The target is THAP domain-containing protein 4 from Ranoidea.

Target sequence (possibly a single domain): MSLEPSTDAPPLNPAVAPLAWLLGTWVSDPLGEGEFPSIPSFHYTEKAVISHVGQPMLNFTFCASNPETGKPLHRECGFIRVKPGTNQVAFVCAQNIGVVEVEEGEVQGEQLTLTSHSLSRISFAKKPHVQQISRIFRLTPEGKLEQTVSMATSTQTMAPHLRVTYKKVTS

Starting minibinder: GLTKEDYDEVYDLLLEAAKEGKTPYEVSKLIMDFLDRKYPDDPDYMQNLRALLMFMAKNFEADENGRIRPRQ

Computed backbone of the complex, before any changes:
Amino acid sequence: MSLEPSTDAPPLNPAVAPLAWLLGTWVSDPLGEGEFPSIPSFHYTEKAVISHVGQPMLNFTFCASNPETGKPLHRECGFIRVKPGTNQVAFVCAQNIGVVEVEEGEVQGEQLTLTSHSLSRISFAKKPHVQQISRIFRLTPEGKLEQTVSMATSTQTMAPHLRVTYKKVTS
Amino acid sequence: GLTKEDYDEVYDLLLEAAKEGKTPYEVSKLIMDFLDRKYPDDPDYMQNLRALLMFMAKNFEADENGRIRPRQ
Repeated sequence: MSLEPSTDAPPLNPAVAPLAWLLGTWVSDPLGEGEFPSIPSFHYTEKAVISHVGQPMLNFTFCASNPETGKPLHRECGFIRVKPGTNQVAFVCAQNIGVVEVEEGEVQGEQLTLTSHSLSRISFAKKPHVQQISRIFRLTPEGKLEQTVSMATSTQTMAPHLRVTYKKVTS
Repeated sequence: GLTKEDYDEVYDLLLEAAKEGKTPYEVSKLIMDFLDRKYPDDPDYMQNLRALLMFMAKNFEADENGRIRPRQ
């Protein structure tokens, strides 16, 4: 029996059909790179799992790790919803730094553009505090997923924060 | 979080790395090693890493050969 699976994944709900291109297990290739104003500073591995159980939403986990040691780093999880009959998308996310945030935007073709709608954080979150987030997910013609994140904090205006390209894991 | 003593210690690590001709990527590994040693279970690890990388960028630059040096 070792075979299945994930058997029997339910049919994808029609409400999230515009996001079907996001489904899968994705691993960064090349390594992810943190960006800072003047010096590229570190590399990481990231695995993104985007899946569903037939409800009108997708679920995701993003897990970054140190590529040399395997130490877990940044982690995010949550849900992606589509307003029925529209291309409007909501991205509901919890981050392991104690931030919870909702981003909203639109899907067009194989591109999803999101901007923060609301953010909250645990009462003991350290400064500087994240104030705004935006993201772009795009499927390239080569079948790779790209994610670009921009971020503003209490001490920094909105600026590029990271860019990751992923290959899809086929098994 | 990070203390004044942590920043002082990291600054000294960066000065030694500069003398050794290390690149920004090599020094980023030194910063991660420092955090892994001092704060292995801190749930704010990524915030600490970001803070120290910004500290490095503020106080150091890369020369034409890709080696770090203190900013003047």

Every structure and every change in binding described here comes from computation, not from measurement.

Trial 1. What does Asp42Gln, in the loop between the binder's helices 2 and 3, do to predicted binding?

Result: The mutation is expected to hurt. Asp42 forms a salt bridge with the target's Lys126, which a neutral glutamine cannot do. The lost charge may be the cause, but the mutant cannot be placed reliably on the target, so its contacts are unknown. Asp42 stays.

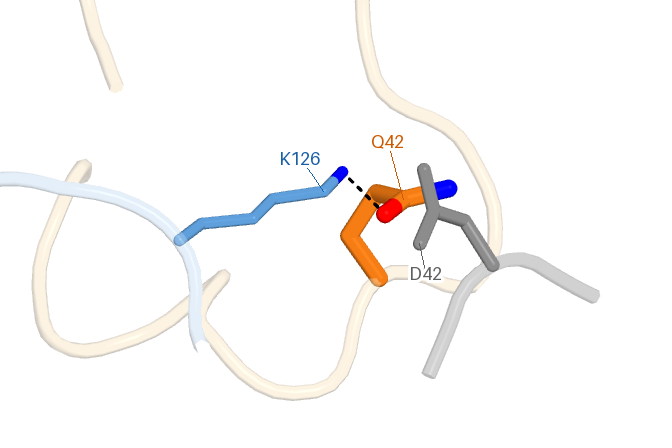
Asp42Gln, with the old side chain in gray, the new one in orange and the target's Lys126 in blue. Dashes in these pictures mark polar contacts in a single prediction; the text follows the consensus of the predictions, so the two can differ.

Trial 2. How does the starting design respond to Met46Leu in helix 3?

Result: Predicted binding is reduced. Met46 rests against the target's Phe42, Leu73 and His74. Leucine is also hydrophobic, but its shorter, branched side chain may fit this version of the interface less well. The modelled complex is too uncertain to confirm that, and the starting design remains the best so far.

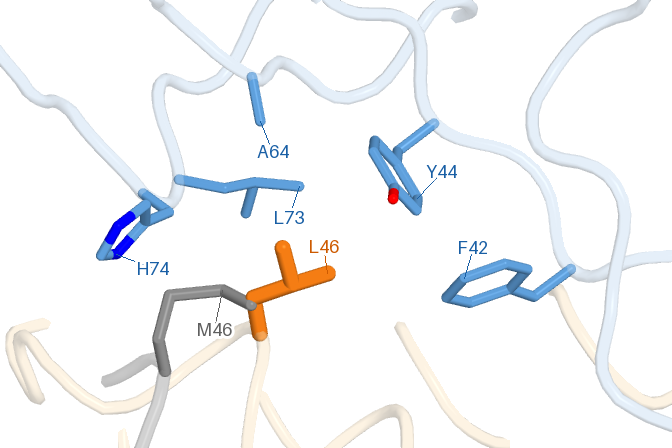
Met46Leu with the target's Phe42, Tyr44, Ala64, Leu73 and His74.

Trial 3. What follows from Arg50Tyr, also in helix 3?

Result: The design ranks better, and the mutation is carried forward. Arg50 lies against the target's Phe36 and His161 and hydrogen bonds to that histidine. Tyrosine keeps the Phe36 contact and bonds instead to the target's His74. A neutral ring with a polar tip plausibly suits these aromatic neighbours better than a flexible, charged chain.

Other binder residues adjust too. Tyr25 gains contact with the target's Phe42 as Met46 loses it, Tyr45 leaves the target's Leu73, and Met54 shifts from the target's Pro37 to Pro128.

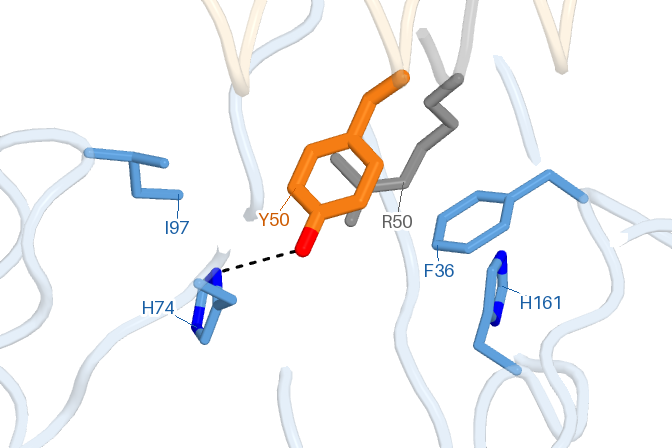
Arg50Tyr among the target's Phe36, His74, Ile97 and His161.

Trial 4. How does Gly1Tyr, at the binder's N-terminus, compare with the best design so far?

Result: Predicted binding is essentially unchanged. Glycine only grazes the target's Lys126, whereas tyrosine settles against it. Meanwhile the binder's Tyr50 loses its hydrogen bond to the target's His74, and the binder's Ala57 loses touch with the target's Pro37. The gain and losses may cancel, or a contact from the chain's end may be worth little. Gly1 is retained.

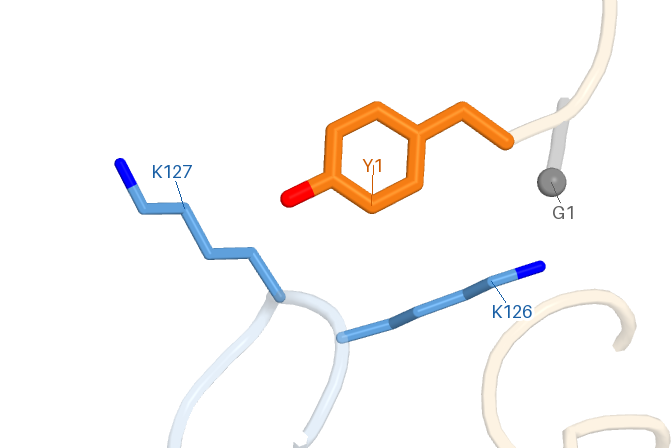
Gly1Tyr beside the target's Lys126 and Lys127.

Trial 5. What happens when Met54Glu puts a negative charge on helix 3?

Result: This variant is expected to be a stronger binder and becomes the best design so far. Met54 touches the target's Phe36 and Pro128. Glutamate still leans on Phe36 and adds a hydrogen bond to the target's Thr155, suggesting that this site suits a nonpolar stem with a polar end. Nearby, the binder's Tyr50 switches its hydrogen bond from the target's His74 to His161, while the binder's Tyr45 and Met46 pick up the target's Leu73 and Ile97, respectively.

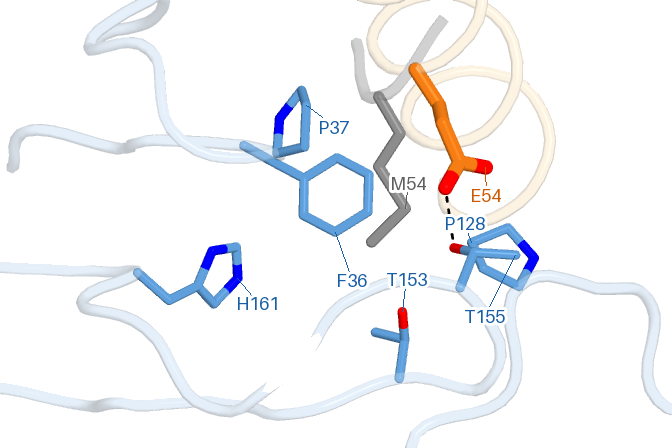
Met54Glu with target residues including Phe36, Pro128, Thr155 and His161.

Trial 6. What if Glu54Gln turns that acid into an amide?

Result: The change is predicted to be harmful, so Glu54 stays. Both side chains touch the target's Phe36 and hydrogen bond to its Thr155, so their own contacts do not explain the difference. However, the binder's Tyr50 loses its contact with the target's Pro128 and its bond to His161, and the binder's Met46 leaves the target's Ile97. The carboxylate may favor an arrangement that seats these other residues well.

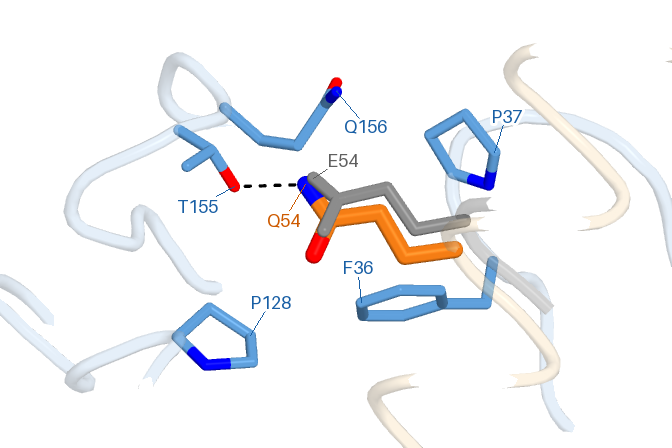
Glu54Gln with the target's Phe36, Pro37, Pro128, Thr155 and Gln156.

Trial 7. How does Tyr25Arg, in helix 2, fare?

Result: It ranks worse and is set aside. Tyr25 spreads across the target's Pro40, Ser41, Phe42 and His43, where a loop runs into a strand. Arginine adds a hydrogen bond to His43 but covers only Ser41 and His43, and the binder's Pro24 also loses its contact with Ser41. The ring's broad coverage appears to be worth more than the new bond.

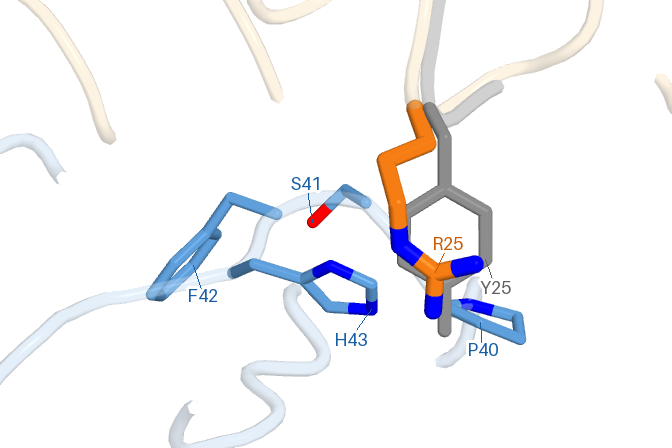
Tyr25Arg alongside the target's Pro40, Ser41, Phe42 and His43.

Trial 8. What is the effect of Pro24Leu, one position earlier in helix 2?

Result: Predicted binding is greatly reduced, and Pro24 is kept. Proline nestles against the target's Ile39 and Ser41, while leucine meets the target's Pro40 instead. The binder's Tyr25 also comes away from the target's Ser41 and Phe42. The compact, rigid proline probably lets this part of the helix sit close to the target in a way that leucine does not.

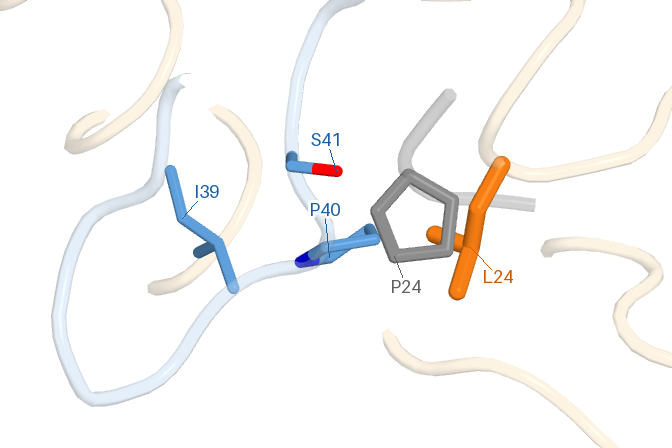
Pro24Leu next to the target's Ile39, Pro40 and Ser41.

Trial 9. What does Tyr25Glu do in the same stretch of helix 2?

Result: The mutant is expected to be a much weaker binder and is dropped. Where tyrosine covers the target from Pro40 to His43, glutamate finds no lasting partner. The binder's Ser28 loses its hydrogen bond to the backbone of the target's Ser41, and the binder's Pro24 slips from the target's Ile39 and Ser41 onto Pro40. Replacing the ring with a smaller acid seems to unsettle the whole patch.

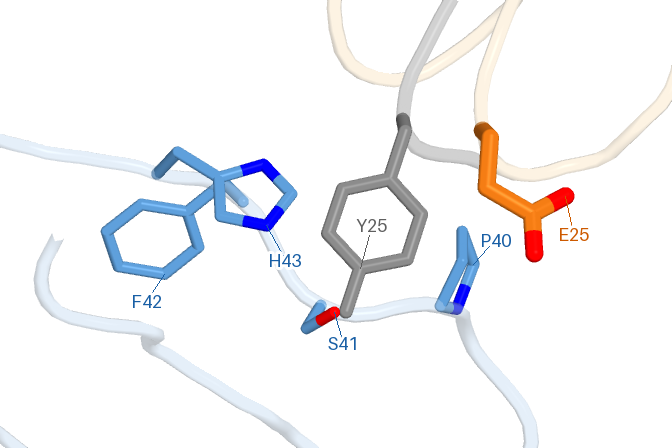
Tyr25Glu with the target's Pro40, Ser41, Phe42 and His43.

Trial 10. How does Met46Leu fare now that helix 3 carries Arg50Tyr+Met54Glu?

Result: This time it is predicted to be harmless, though with no gain, so Met46 stays. Methionine and leucine both contact the target's Leu73, His74 and Ile97. In trial 2, where the same swap ranks worse, methionine touches the target's Phe42 rather than Ile97. Its altered surroundings may accommodate leucine more easily, a reminder that a mutation's effect depends on the rest of the design.

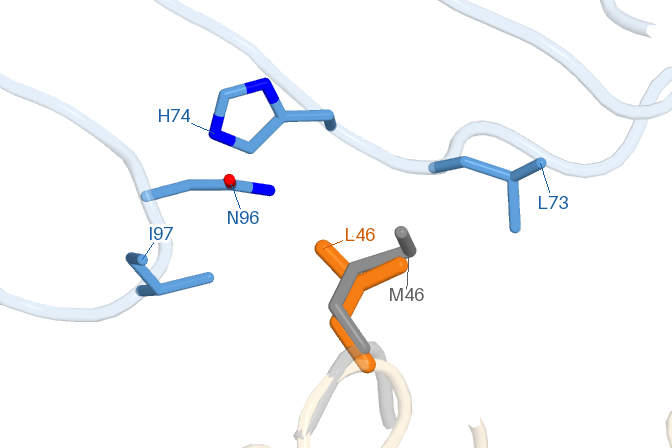
Met46Leu among the target's Leu73, His74, Asn96 and Ile97.

Trial 11. What comes of Met56Arg, further along helix 3?

Result: The mutation is expected to help, and it joins the best design so far. Met56 has no consistent contact with the target, whereas arginine lies against the target's Ile39 and hydrogen bonds to its Ser41. A long stem and a hydrogen-donating tip seem well matched to this neighbouring pair of nonpolar and polar residues. New hydrogen bonds from the binder's Tyr25 to the target's Glu33, and from the binder's Glu54 to the target's Gln156, may also contribute.

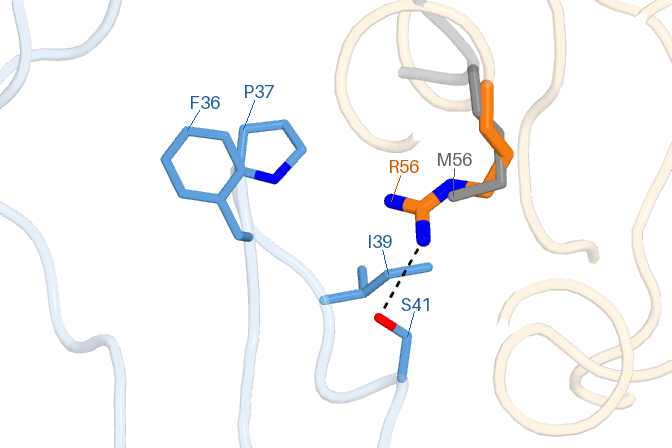
Met56Arg with the target's Phe36, Pro37, Ile39 and Ser41.

Trial 12. How does the design respond to Asp36Leu in helix 2?

Result: It ranks far worse, and Asp36 remains. Either side chain touches the target's Lys71, but leucine offers no negative charge to complement it, a possible cause even though no salt bridge is modelled there. The binder's Tyr45 also loses Lys71, and its Pro24 loses the target's Ser41. New contacts from the binder's Tyr50 to the target's Met151, and from its Arg56 to the backbone of the target's Phe36, evidently do not compensate.

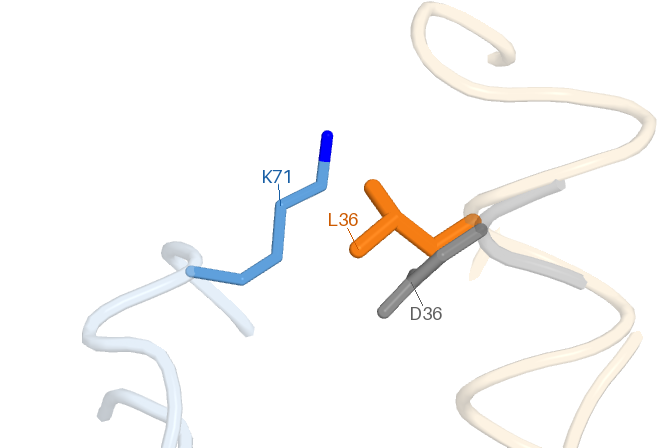
Asp36Leu beside the target's Lys71.

Trial 13. What does Tyr25Arg in helix 2 do with the binder's Arg56 in place?

Result: It is again expected to hurt, so Tyr25 stays. Arginine now touches the target's Pro40, Ser41 and His43 and hydrogen bonds to His43, but it lacks tyrosine's contact with the target's Phe42 and bond to Glu33. The binder's Pro24 and Met46 also lose the target's Ser41 and His74, respectively. Every replacement tried at position 25 gives up Phe42 and disturbs Pro24, which suggests that the ring both grips the target and positions its neighbour.

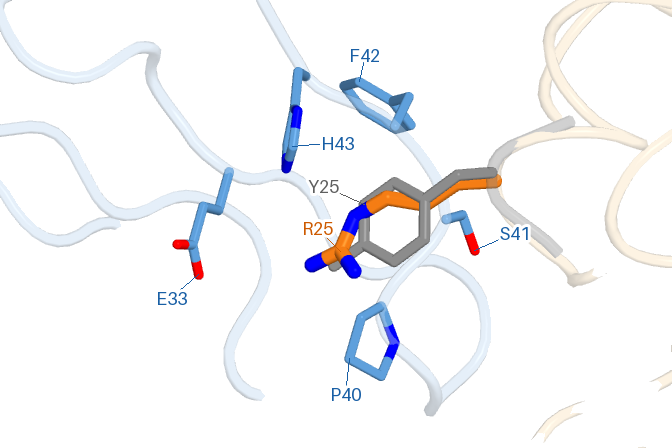
Tyr25Arg with the target's Glu33, Pro40, Ser41, Phe42 and His43.

Trial 14. What happens when Leu53Ile moves a side-chain branch closer to the backbone of helix 3?

Result: The variant is expected to be a weaker binder and is not kept. Leu53 spans the target's Phe36 and Phe42, but isoleucine reaches only Phe36. The binder's Arg56 loses its bond to the target's Ser41, and the binder's Gln47 leaves the target's Lys127. Since the two side chains are alike in size and hydrophobicity, shape is the likely explanation.

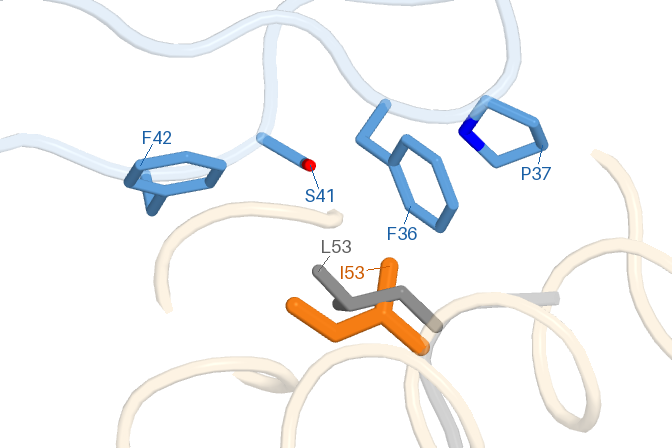
Leu53Ile among the target's Phe36, Pro37, Ser41 and Phe42.

Trial 15. How does Tyr50Asn, in helix 3, compare with the best design so far?

Result: Predicted binding is reduced, and Tyr50 is retained. Asparagine still touches the target's Phe36 and Pro128, but it neither rests against nor hydrogen bonds to the target's His161, as tyrosine does. The binder's Gln47 also loses the target's Lys127. Asparagine can form hydrogen bonds, but it is probably too short to span this site.

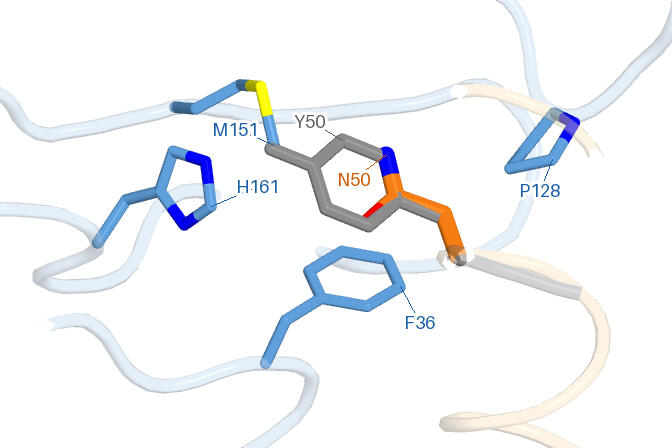
Tyr50Asn with the target's Phe36, Pro128, Met151 and His161.

The best design overall carries Arg50Tyr+Met54Glu+Met56Arg. It is predicted to bind far better than the starting design, and its interface is modelled with confidence.

Final sequence: GLTKEDYDEVYDLLLEAAKEGKTPYEVSKLIMDFLDRKYPDDPDYMQNLYALLEFRAKNFEADENGRIRPRQ

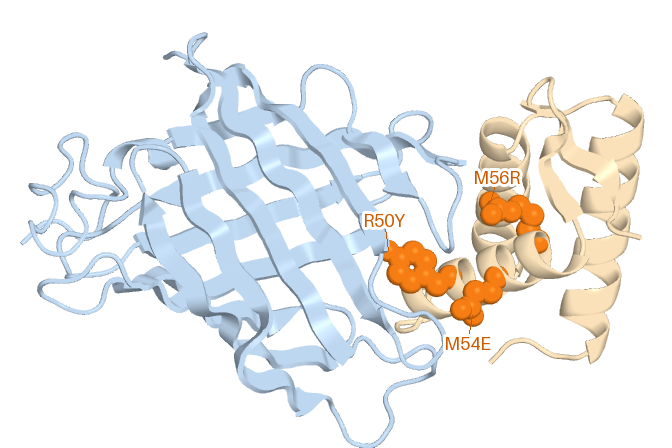
The whole final complex, with the target in pale blue, the binder in pale orange and the side chains changed by Arg50Tyr+Met54Glu+Met56Arg as orange spheres.

For this target, the predictions favor a binder that covers the region around the target's Phe36 and Phe42 and makes hydrogen bonds at its edges. On the binder's helix 3, that means tyrosine at position 50 to reach the target's His161, leucine at 53 to span both phenylalanines, glutamate at 54 for the target's Thr155 and Gln156, and arginine at 56 for the target's Ile39 and Ser41. Binder position 46 suits methionine, with leucine tolerated in only one of the backgrounds tried.

On helix 2, the predictions favor a compact proline at 24, a broad tyrosine ring at 25 and aspartate at 36, beside the target's Lys71. An acid near the target's Lys126 also appears useful: the binder's Asp42 supplies that salt bridge at the start, and its Asp44 does so in the final design.

The changes to avoid most are leucine at binder position 24 or 36 and glutamate at 25. The predictions also disfavor arginine at 25, the short asparagine at 50, and even close substitutes such as isoleucine at 53 or glutamine at 54.